Reading a nanobody interface on the thioesterase YigI

The surface this nanobody covers on the medium/long-chain acyl-CoA thioesterase YigI is a stretch of beta strands and their adjoining loops, where charged and polar side chains mix with nonpolar ones. Every structure and every change in binding described here comes from computation, and none from experiment.

Target sequence: MVPMHKAQDPHFVERVRASFARQPAMVLIGASMPVVEAGYTEIHLPHKPHITQQHGYIHGGVVGMIADSAAGYAASTLTAHETGVLTVEYKLNLLAPAEGQLLIAEGSVVRYGRTLIVTRAEVLAVKHGKKTLCALMQQTIMAVHGKKEKAPQDPLEERQTWNIRA

Starting nanobody sequence: QVQLVETGGGLVQAGGSLRLSCAASGNIYRILMMGWYRQAPGKQRELVAAIFESGVTNYADSVQGRFTISRDNAKNAVYLQMNSLTPEDTAVYFCNALVYLRGSPRDVYDYWGQGTQVTVSS

Predicted complex (target, then binder):
């Protein structure tokens, strides 16, 4: 029996969604994060002209942005509310053109350790019902215990460290 | 399965307006995108406008500023307000949806309506 990942923070969905909403880069490219589960996230990115490279495919750097965030937030779903995450490194392989109506970045935790968390992101290009793997990322994340992600001054959005910030 | 039902097409004089509607029904878990494509005789089907789950919209350059896509999530419906119509807008307009179905929540399915004719007379 492989256990599903268990979140340490019962409010992780609100915490992770608040963090995503505060990321101006995601707003700029038009990304959303409709799925937030323990150890798993999805970031969806509609195809738009302003984020394409010279041949009309979504720019590889933008693909990297959503892969990085999906994998990072997947780790954040499993941390305690007082534990932050920092990206240590990642490797991105661009495997196929990022074409179609939207990209879906699926972030998942491969292994949750006390200090190091290994995650993966798969980016799927969706074109009229066909999903094509266009990128693969493996990411190493450091857990930073006893620290909260800094948030704006609006406590109702709970920008990472919900209850412990009061 | 999923069924898309379009309404609102017809004949209109140049400069006029039409509003298309499309409602989705069936075993839908989530709608990732709904939108409108059109196909004129002898031409390939082309995107007109799309609205995504997040609310982000896309428009073809040829309709930007004249057409507005909107939706009603409670009815799983999408609408296309078409203003300042020209004869070049004459086509069959097809509703399109990308969805996840109940029972297959990670497989993306592509559904199309039967199309509604829009004719813009000069």
């Amino acid at each position: 029996m492989v256990p599903m990942h268990k979140a340490q923070d019962p409010h992780f969905v609100e915490r992770v969604r608040a963090s995503f909403a505060r990321q101006p880069a995601m707003v700029l490219i038009g990304a959303s994060m409709p799925v937030v589960e323990a150890g798993y996230t999805e970031i969806h990115l509609p195809h738009k002209p302003h984020i394409t490279q010279q041949h009309g495919y979504i720019h590889g750097g933008v693909v990297g942005m959503i892969a990085d965030s999906a994998a990072g937030y997947a780790a954040s779903t499993l941390t305690a509310h007082e534990t932050g995450v920092l990206t240590v490194e990642y490797k991105l392989n661009l495997l196929a053109p990022a074409e179609g109506q939207l990209l879906i970045a699926e972030g998942s935790v491969v292994r949750y350790g006390r200090t190091l968390i290994v995650t993966r992101a798969e980016v799927l290009a969706v074109k009229h019902g066909k999903k094509t793997l266009c990128a693969l990322m493996q990411q190493t994340i450091m857990a930073v215990h006893g620290k909260k992600e800094k948030a704006p001054q609006d406590p109702l959005e709970e920008r990472q460290t919900w209850n412990i910030r009061a | 399965q999923v069924q898309l039902v379009e309404t609102g097409g017809g004949l209109v004089q140049a400069g006029g307006s039409l509003r298309l509607s499309c409602a989705a029904s069936g075993n839908i878990y989530r709608i990732l995108m709904m939108g409108w494509y059109r196909q004129a005789p002898g031409k390939q089907r082309e995107l007109v406008a799309a609205i995504f789950e997040s609310g982000v919209t896309n428009y073809a350059d040829s309709v930007q500023g004249r057409f507005t896509i909107s939706r009603d999530n409670a009815k799983n419906a999408v609408y296309l307000q078409m203003n300042s119509l020209t004869p070049e807008d004459t086509a069959v307009y097809f509703c399109n949806a990308l969805v996840y179905l109940r029972g297959s929540p990670r497989d993306v399915y592509d559904y199309w309506g039967q199309g509604t004719q829009v004719t813009v007379s000069s």

Residues are numbered sequentially along each chain, without an antibody numbering scheme. The nanobody meets the target through its three binding loops, CDR1, CDR2 and CDR3, and parts of its framework. Each step makes one substitution in the parent sequence, meaning the best design so far, and is judged against it.

Problem: What happens when the binder's V108, in CDR3, becomes glutamate (V108→E)?

Solution: Predicted affinity falls sharply. The valine rests against the target's V126, G129 and K131, whereas the variant has no reliable binding position. A nearby lysine might seem to invite an acid, but placing a charge against valine and glycine probably costs too much.

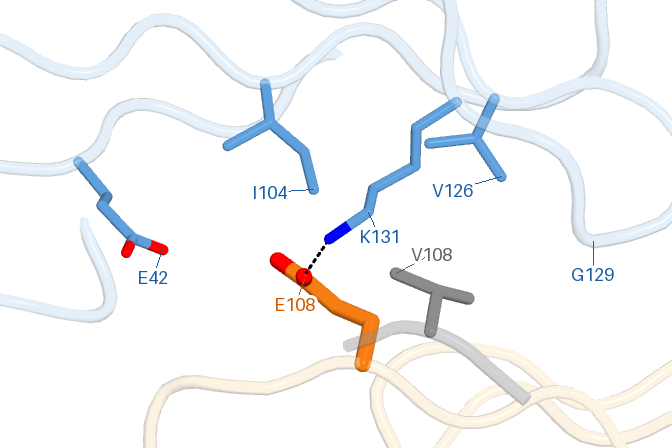
V108→E near target E42, I104, V126, G129 and K131, with the old side chain gray, the new one orange and target residues blue. Each close-up shows one of several predicted models, with close polar atoms joined by dashes; only those that persist from model to model count as bonds in the text.

Problem: How does the binder respond to M33→G in CDR1?

Solution: The substitution is predicted to be strongly deleterious. Methionine lies against the target's Q101, and with glycine the complex becomes uncertain. Glycine offers no side chain and loosens the backbone, and either could matter.

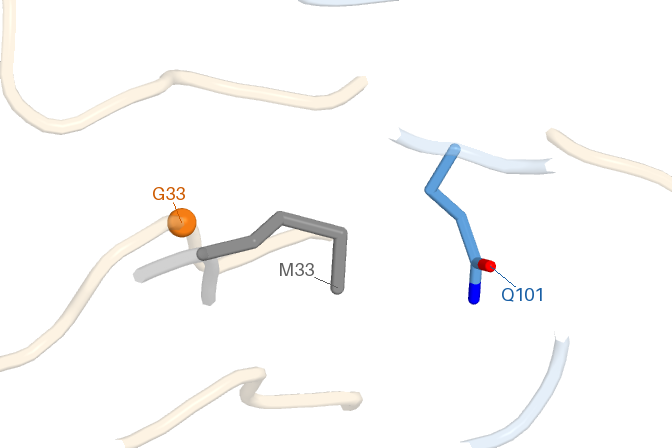
M33→G beside target Q101.

Problem: What does M33→Y do at the same position?

Solution: It comes out ahead in the prediction, and Y33 enters the parent sequence. Tyrosine meets the target's Q101 just as methionine does. Its flat, rigid ring may give the glutamine a better surface to lie against.

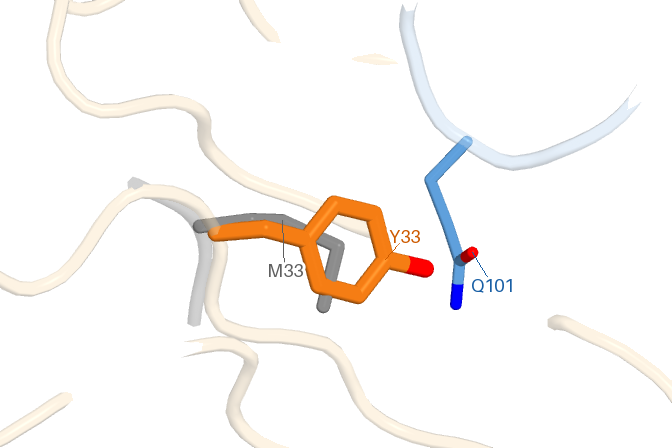
M33→Y beside target Q101.

Problem: What follows from L98→F in the binder's CDR3?

Solution: The variant lands far behind in the prediction. Leucine sits against the target's Q101 and H128, while phenylalanine yields no dependable pose. Both are hydrophobic, so the ring's size or shape is the likely obstacle.

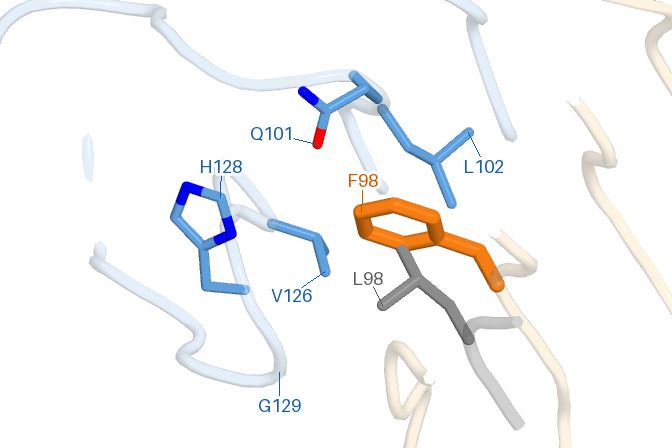
L98→F among target Q101, L102, V126, H128 and G129.

Problem: How does F52→I in CDR2 affect the design?

Solution: Predicted affinity drops steeply. The binder's phenylalanine spans the target's P46, Q101 and L102, and the isoleucine variant cannot be placed with confidence. Aromatic rings stack well on proline, and a smaller, branched side chain probably cannot cover the same area.

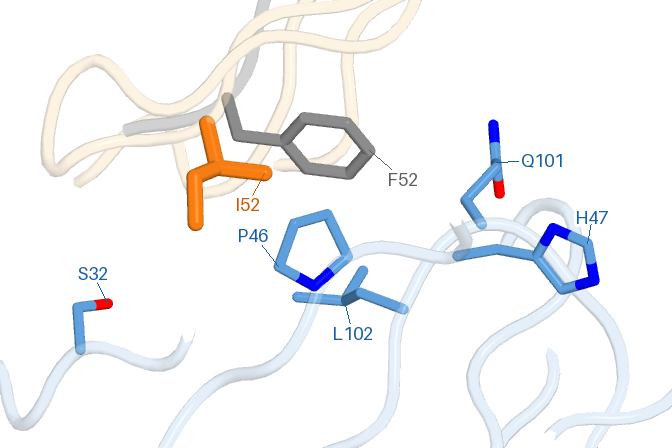
F52→I near target S32, P46, H47, Q101 and L102.

Problem: What is the effect of R106→W in CDR3?

Solution: It is predicted to be highly deleterious. The binder's arginine forms a salt bridge, a pairing of opposite charges, with the target's E42, and a backbone hydrogen bond links it to K131. Tryptophan cannot supply the charge, which may be one reason no convincing complex emerges.

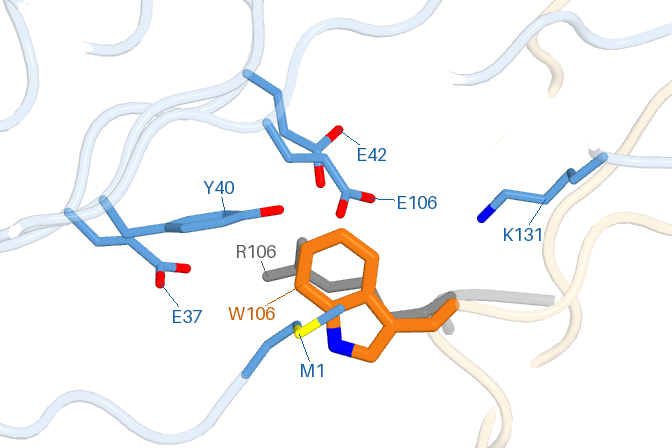
R106→W laid onto the parent's pose, near target E37, Y40, E42, E106 and K131.

Problem: What does the prediction make of R30→S in CDR1?

Solution: The variant finishes far behind, with no trustworthy pose. The binder's arginine only grazes the target's P34, V35 and H44, so direct contacts do not explain so large a loss.

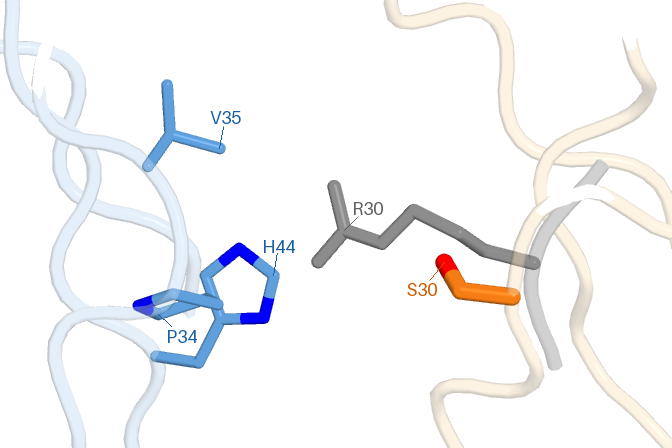
R30→S near target P34, V35 and H44.

Problem: Elsewhere in CDR1, what comes of L32→G?

Solution: Predicted affinity falls a long way. The binder's leucine merely brushes the target's H44, yet with glycine the binding position is unresolved. The leucine may help hold the loop in shape, a role its target contacts would not reveal.

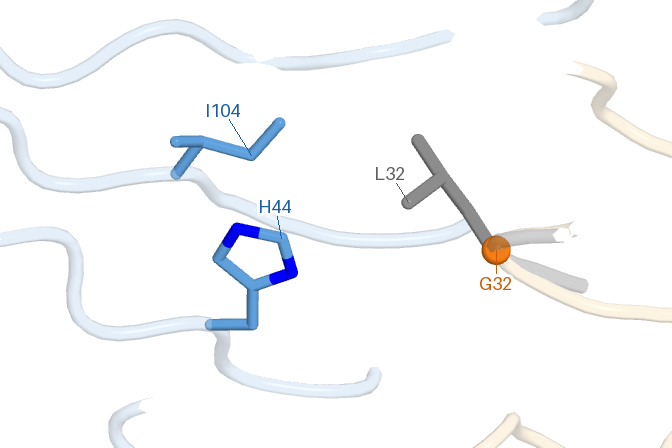
L32→G laid onto the parent's pose, near target H44 and I104.

Problem: How does the binder fare with R30→H?

Solution: It comes out behind in the prediction, though less so than with serine. Histidine settles against the target's P34, which arginine only skims. The binder's L32 also meets H44, and its Y37 gains hydrogen bonds to Q101 and H128. These gains do not account for the decline, so added contacts alone are a poor guide.

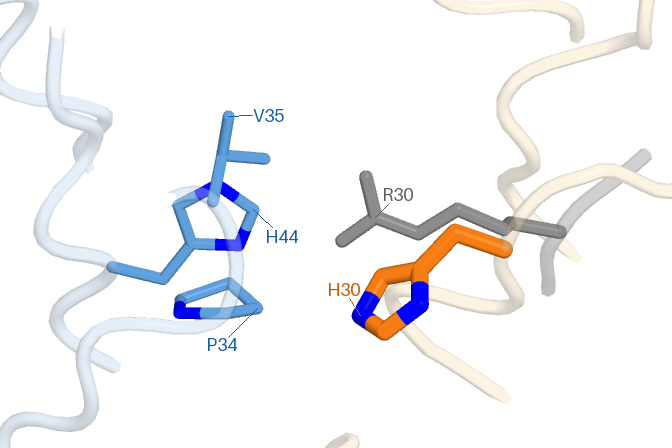
R30→H near target P34, V35 and H44.

Problem: What changes with Y100→K in CDR3?

Solution: Predicted affinity rises, and K100 joins Y33 in the parent sequence. The tyrosine hardly reaches the target's E42 and I104, whereas lysine forms a salt bridge with E42, the likely source of the gain. Elsewhere, the binder's L32 meets H44 and its N96 hydrogen-bonds to Q101, while its V108 loses contact with K131.

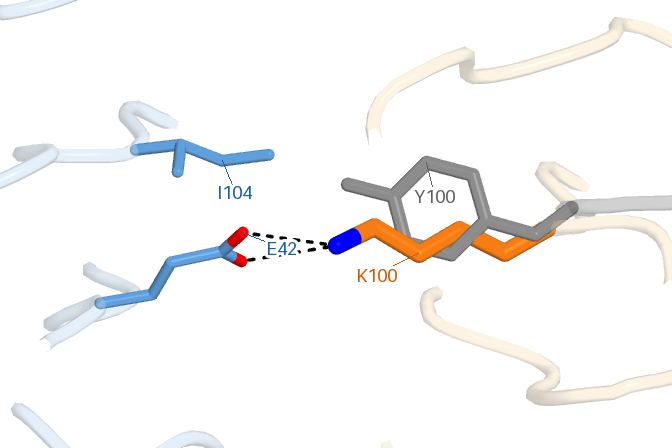
Y100→K near target E42 and I104.

Problem: With lysine now at binder position 100, what does R106→Y do?

Solution: It is predicted to be severely deleterious. In this parent the arginine lies along the target's Y40 and keeps the backbone hydrogen bond to K131, while the variant has no credible pose. Both aromatic replacements fare poorly, suggesting that arginine's flexible reach or its charge matters in this acidic neighborhood.

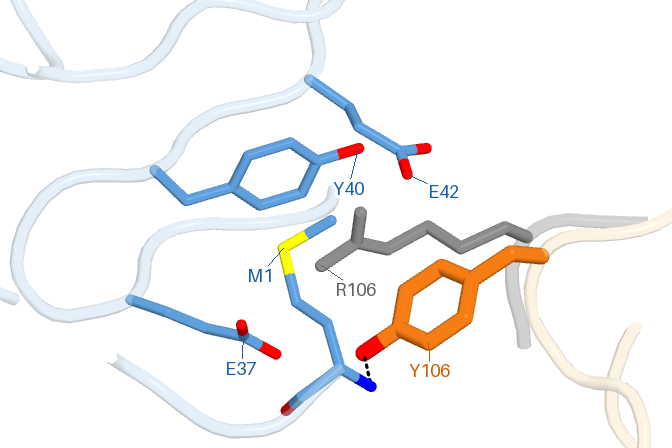
R106→Y near target M1, E37, Y40 and E42.

Problem: Back in CDR1, what is the result of Y33→N?

Solution: Predicted affinity falls. Asparagine scarcely reaches the target's Q101, which tyrosine rests against. The binder's N96 also loses its hydrogen bond to Q101, although its R106 gains one to Y40. Together with glycine and methionine, this suggests that position 33 needs a side chain large enough to cover the glutamine.

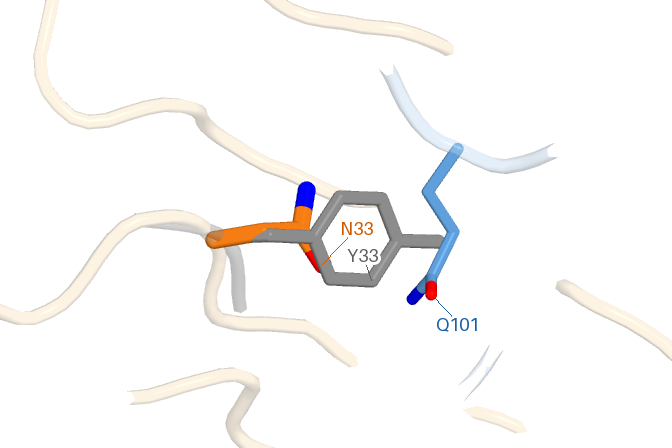
Y33→N beside target Q101.

Problem: How does V56→E in CDR2 compare with the parent sequence?

Solution: It is predicted to be neutral, so V56 stays. Glutamate keeps valine's contacts with the target's P46 and K48 and adds a salt bridge to K48. The binder's T57 gains a backbone hydrogen bond to that lysine, and its N58 bonds to it too. Such bonds may merely replace those the groups already make with water.

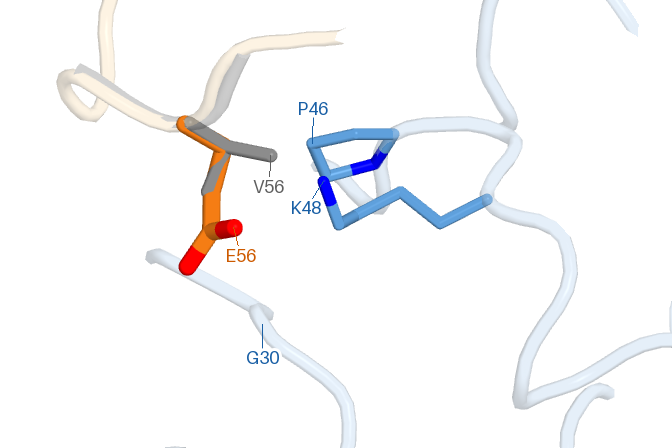
V56→E near target G30, P46 and K48.

Problem: What happens with L98→I in CDR3?

Solution: The substitution is predicted to be beneficial, and I98 is carried forward with Y33 and K100. Isoleucine retains leucine's contacts with the target's Q101 and H128 and also reaches V126. The two are the same size, so branching nearer the backbone probably gives a better fit. The binder's R106 gains a hydrogen bond to Y40 and its V108 returns to K131, while the L32 contact with H44 and the N96 bond to Q101 disappear.

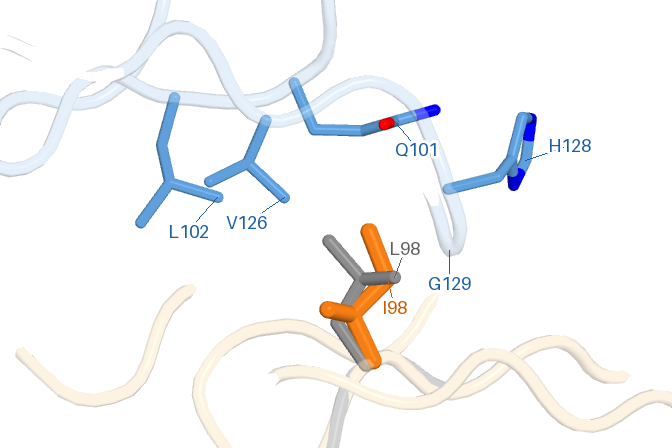
L98→I among target Q101, L102, V126, H128 and G129.

Problem: What does S104→R, also in the binder's CDR3, bring?

Solution: Predicted affinity is essentially unchanged, and the parent keeps S104. Neither serine nor arginine makes lasting contact with the target, so the added charge apparently finds no partner.

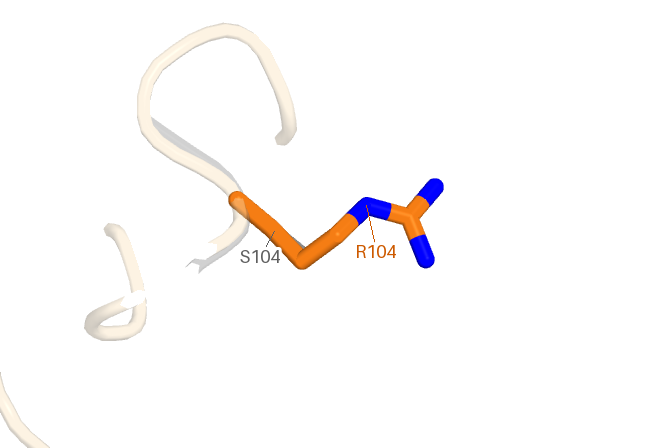
S104→R, with no target residue close enough to be drawn.

Problem: Returning to CDR2, how does V56→I perform?

Solution: It comes out about level in the prediction and is not adopted. Valine touches the target's P46 and K48, while isoleucine touches P46 and G30. With acidic and nonpolar side chains performing alike, this position seems tolerant.

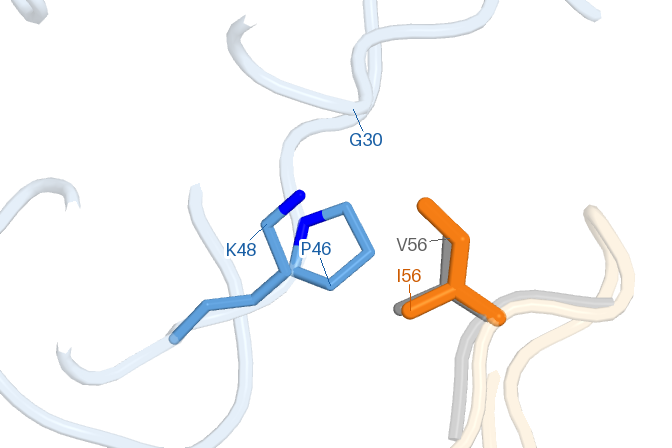
V56→I near target G30, P46 and K48.

Problem: What is the consequence of I98→T in CDR3?

Solution: It is predicted to be deleterious. Isoleucine fits against the target's Q101, V126 and H128, but threonine only skims these and G129. Threonine branches at the same point yet is smaller and more polar, so branching alone appears insufficient.

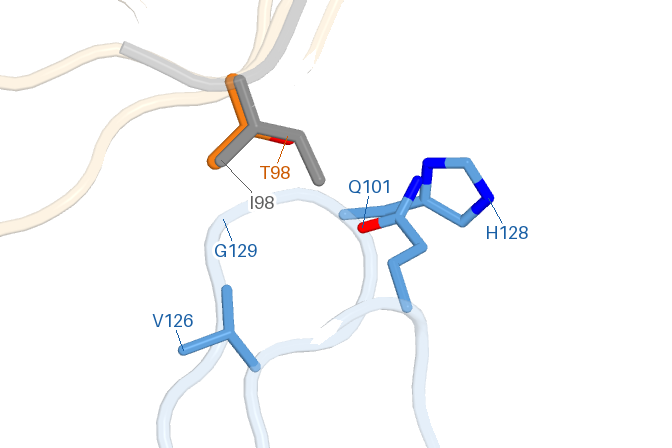
I98→T among target Q101, V126, H128 and G129.

Problem: How does V108→Y in CDR3 turn out?

Solution: The variant falls far behind in the prediction. Valine touches the target's K131, whereas tyrosine hydrogen-bonds to E42 and E106 and presses against I104, E106, L124 and K131. The binder's L32 also meets H44, and its D110 meets G129. However, its I98 loses Q101, and its R106 loses both the hydrogen bond to Y40 and the backbone bond to K131. The bulky ring seems to win its contacts by displacing more valuable ones.

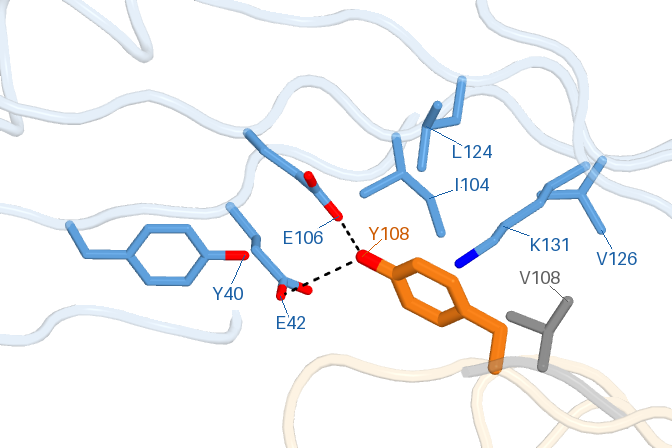
V108→Y among target Y40, E42, I104, E106, L124, V126 and K131.

The best design overall carries M33→Y, L98→I and Y100→K. It comes out far ahead of the starting nanobody in the prediction, with a confidently modelled interface.

Final nanobody sequence: QVQLVETGGGLVQAGGSLRLSCAASGNIYRILYMGWYRQAPGKQRELVAAIFESGVTNYADSVQGRFTISRDNAKNAVYLQMNSLTPEDTAVYFCNAIVKLRGSPRDVYDYWGQGTQVTVSS

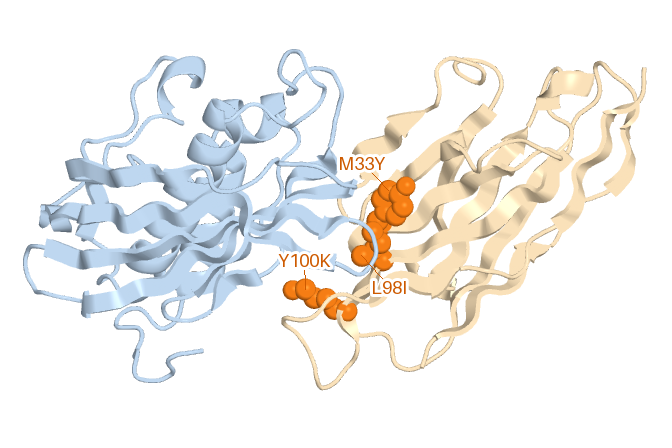
The final complex, with the target pale blue, the binder pale orange and the side chains that differ from the start as orange spheres.

Around the target's Q101, the predictions favor close-fitting side chains: tyrosine at binder position 33, phenylalanine at 52, which also covers P46 and L102, and isoleucine at 98, which extends to V126 and H128. Near the target's E42 and Y40 they favor long, positive side chains, with the binder's K100 pairing with E42 and its R106 holding Y40 and, through a backbone bond, K131. Position 108 does best with compact valine. The binder's Y37 at Q101, N58 at the H47 backbone, and D110 and W112 at H128 complete the modelled interface, though no step tests them.

Binder positions 56 and 104 accept the substitutions tried without predicted gain. The predictions argue against small side chains at 33, isoleucine at 52, an aromatic or small polar residue at 98, aromatics at 106, and an acid or bulky ring at 108. They also favor keeping the binder's R30 and L32, light as their contacts look.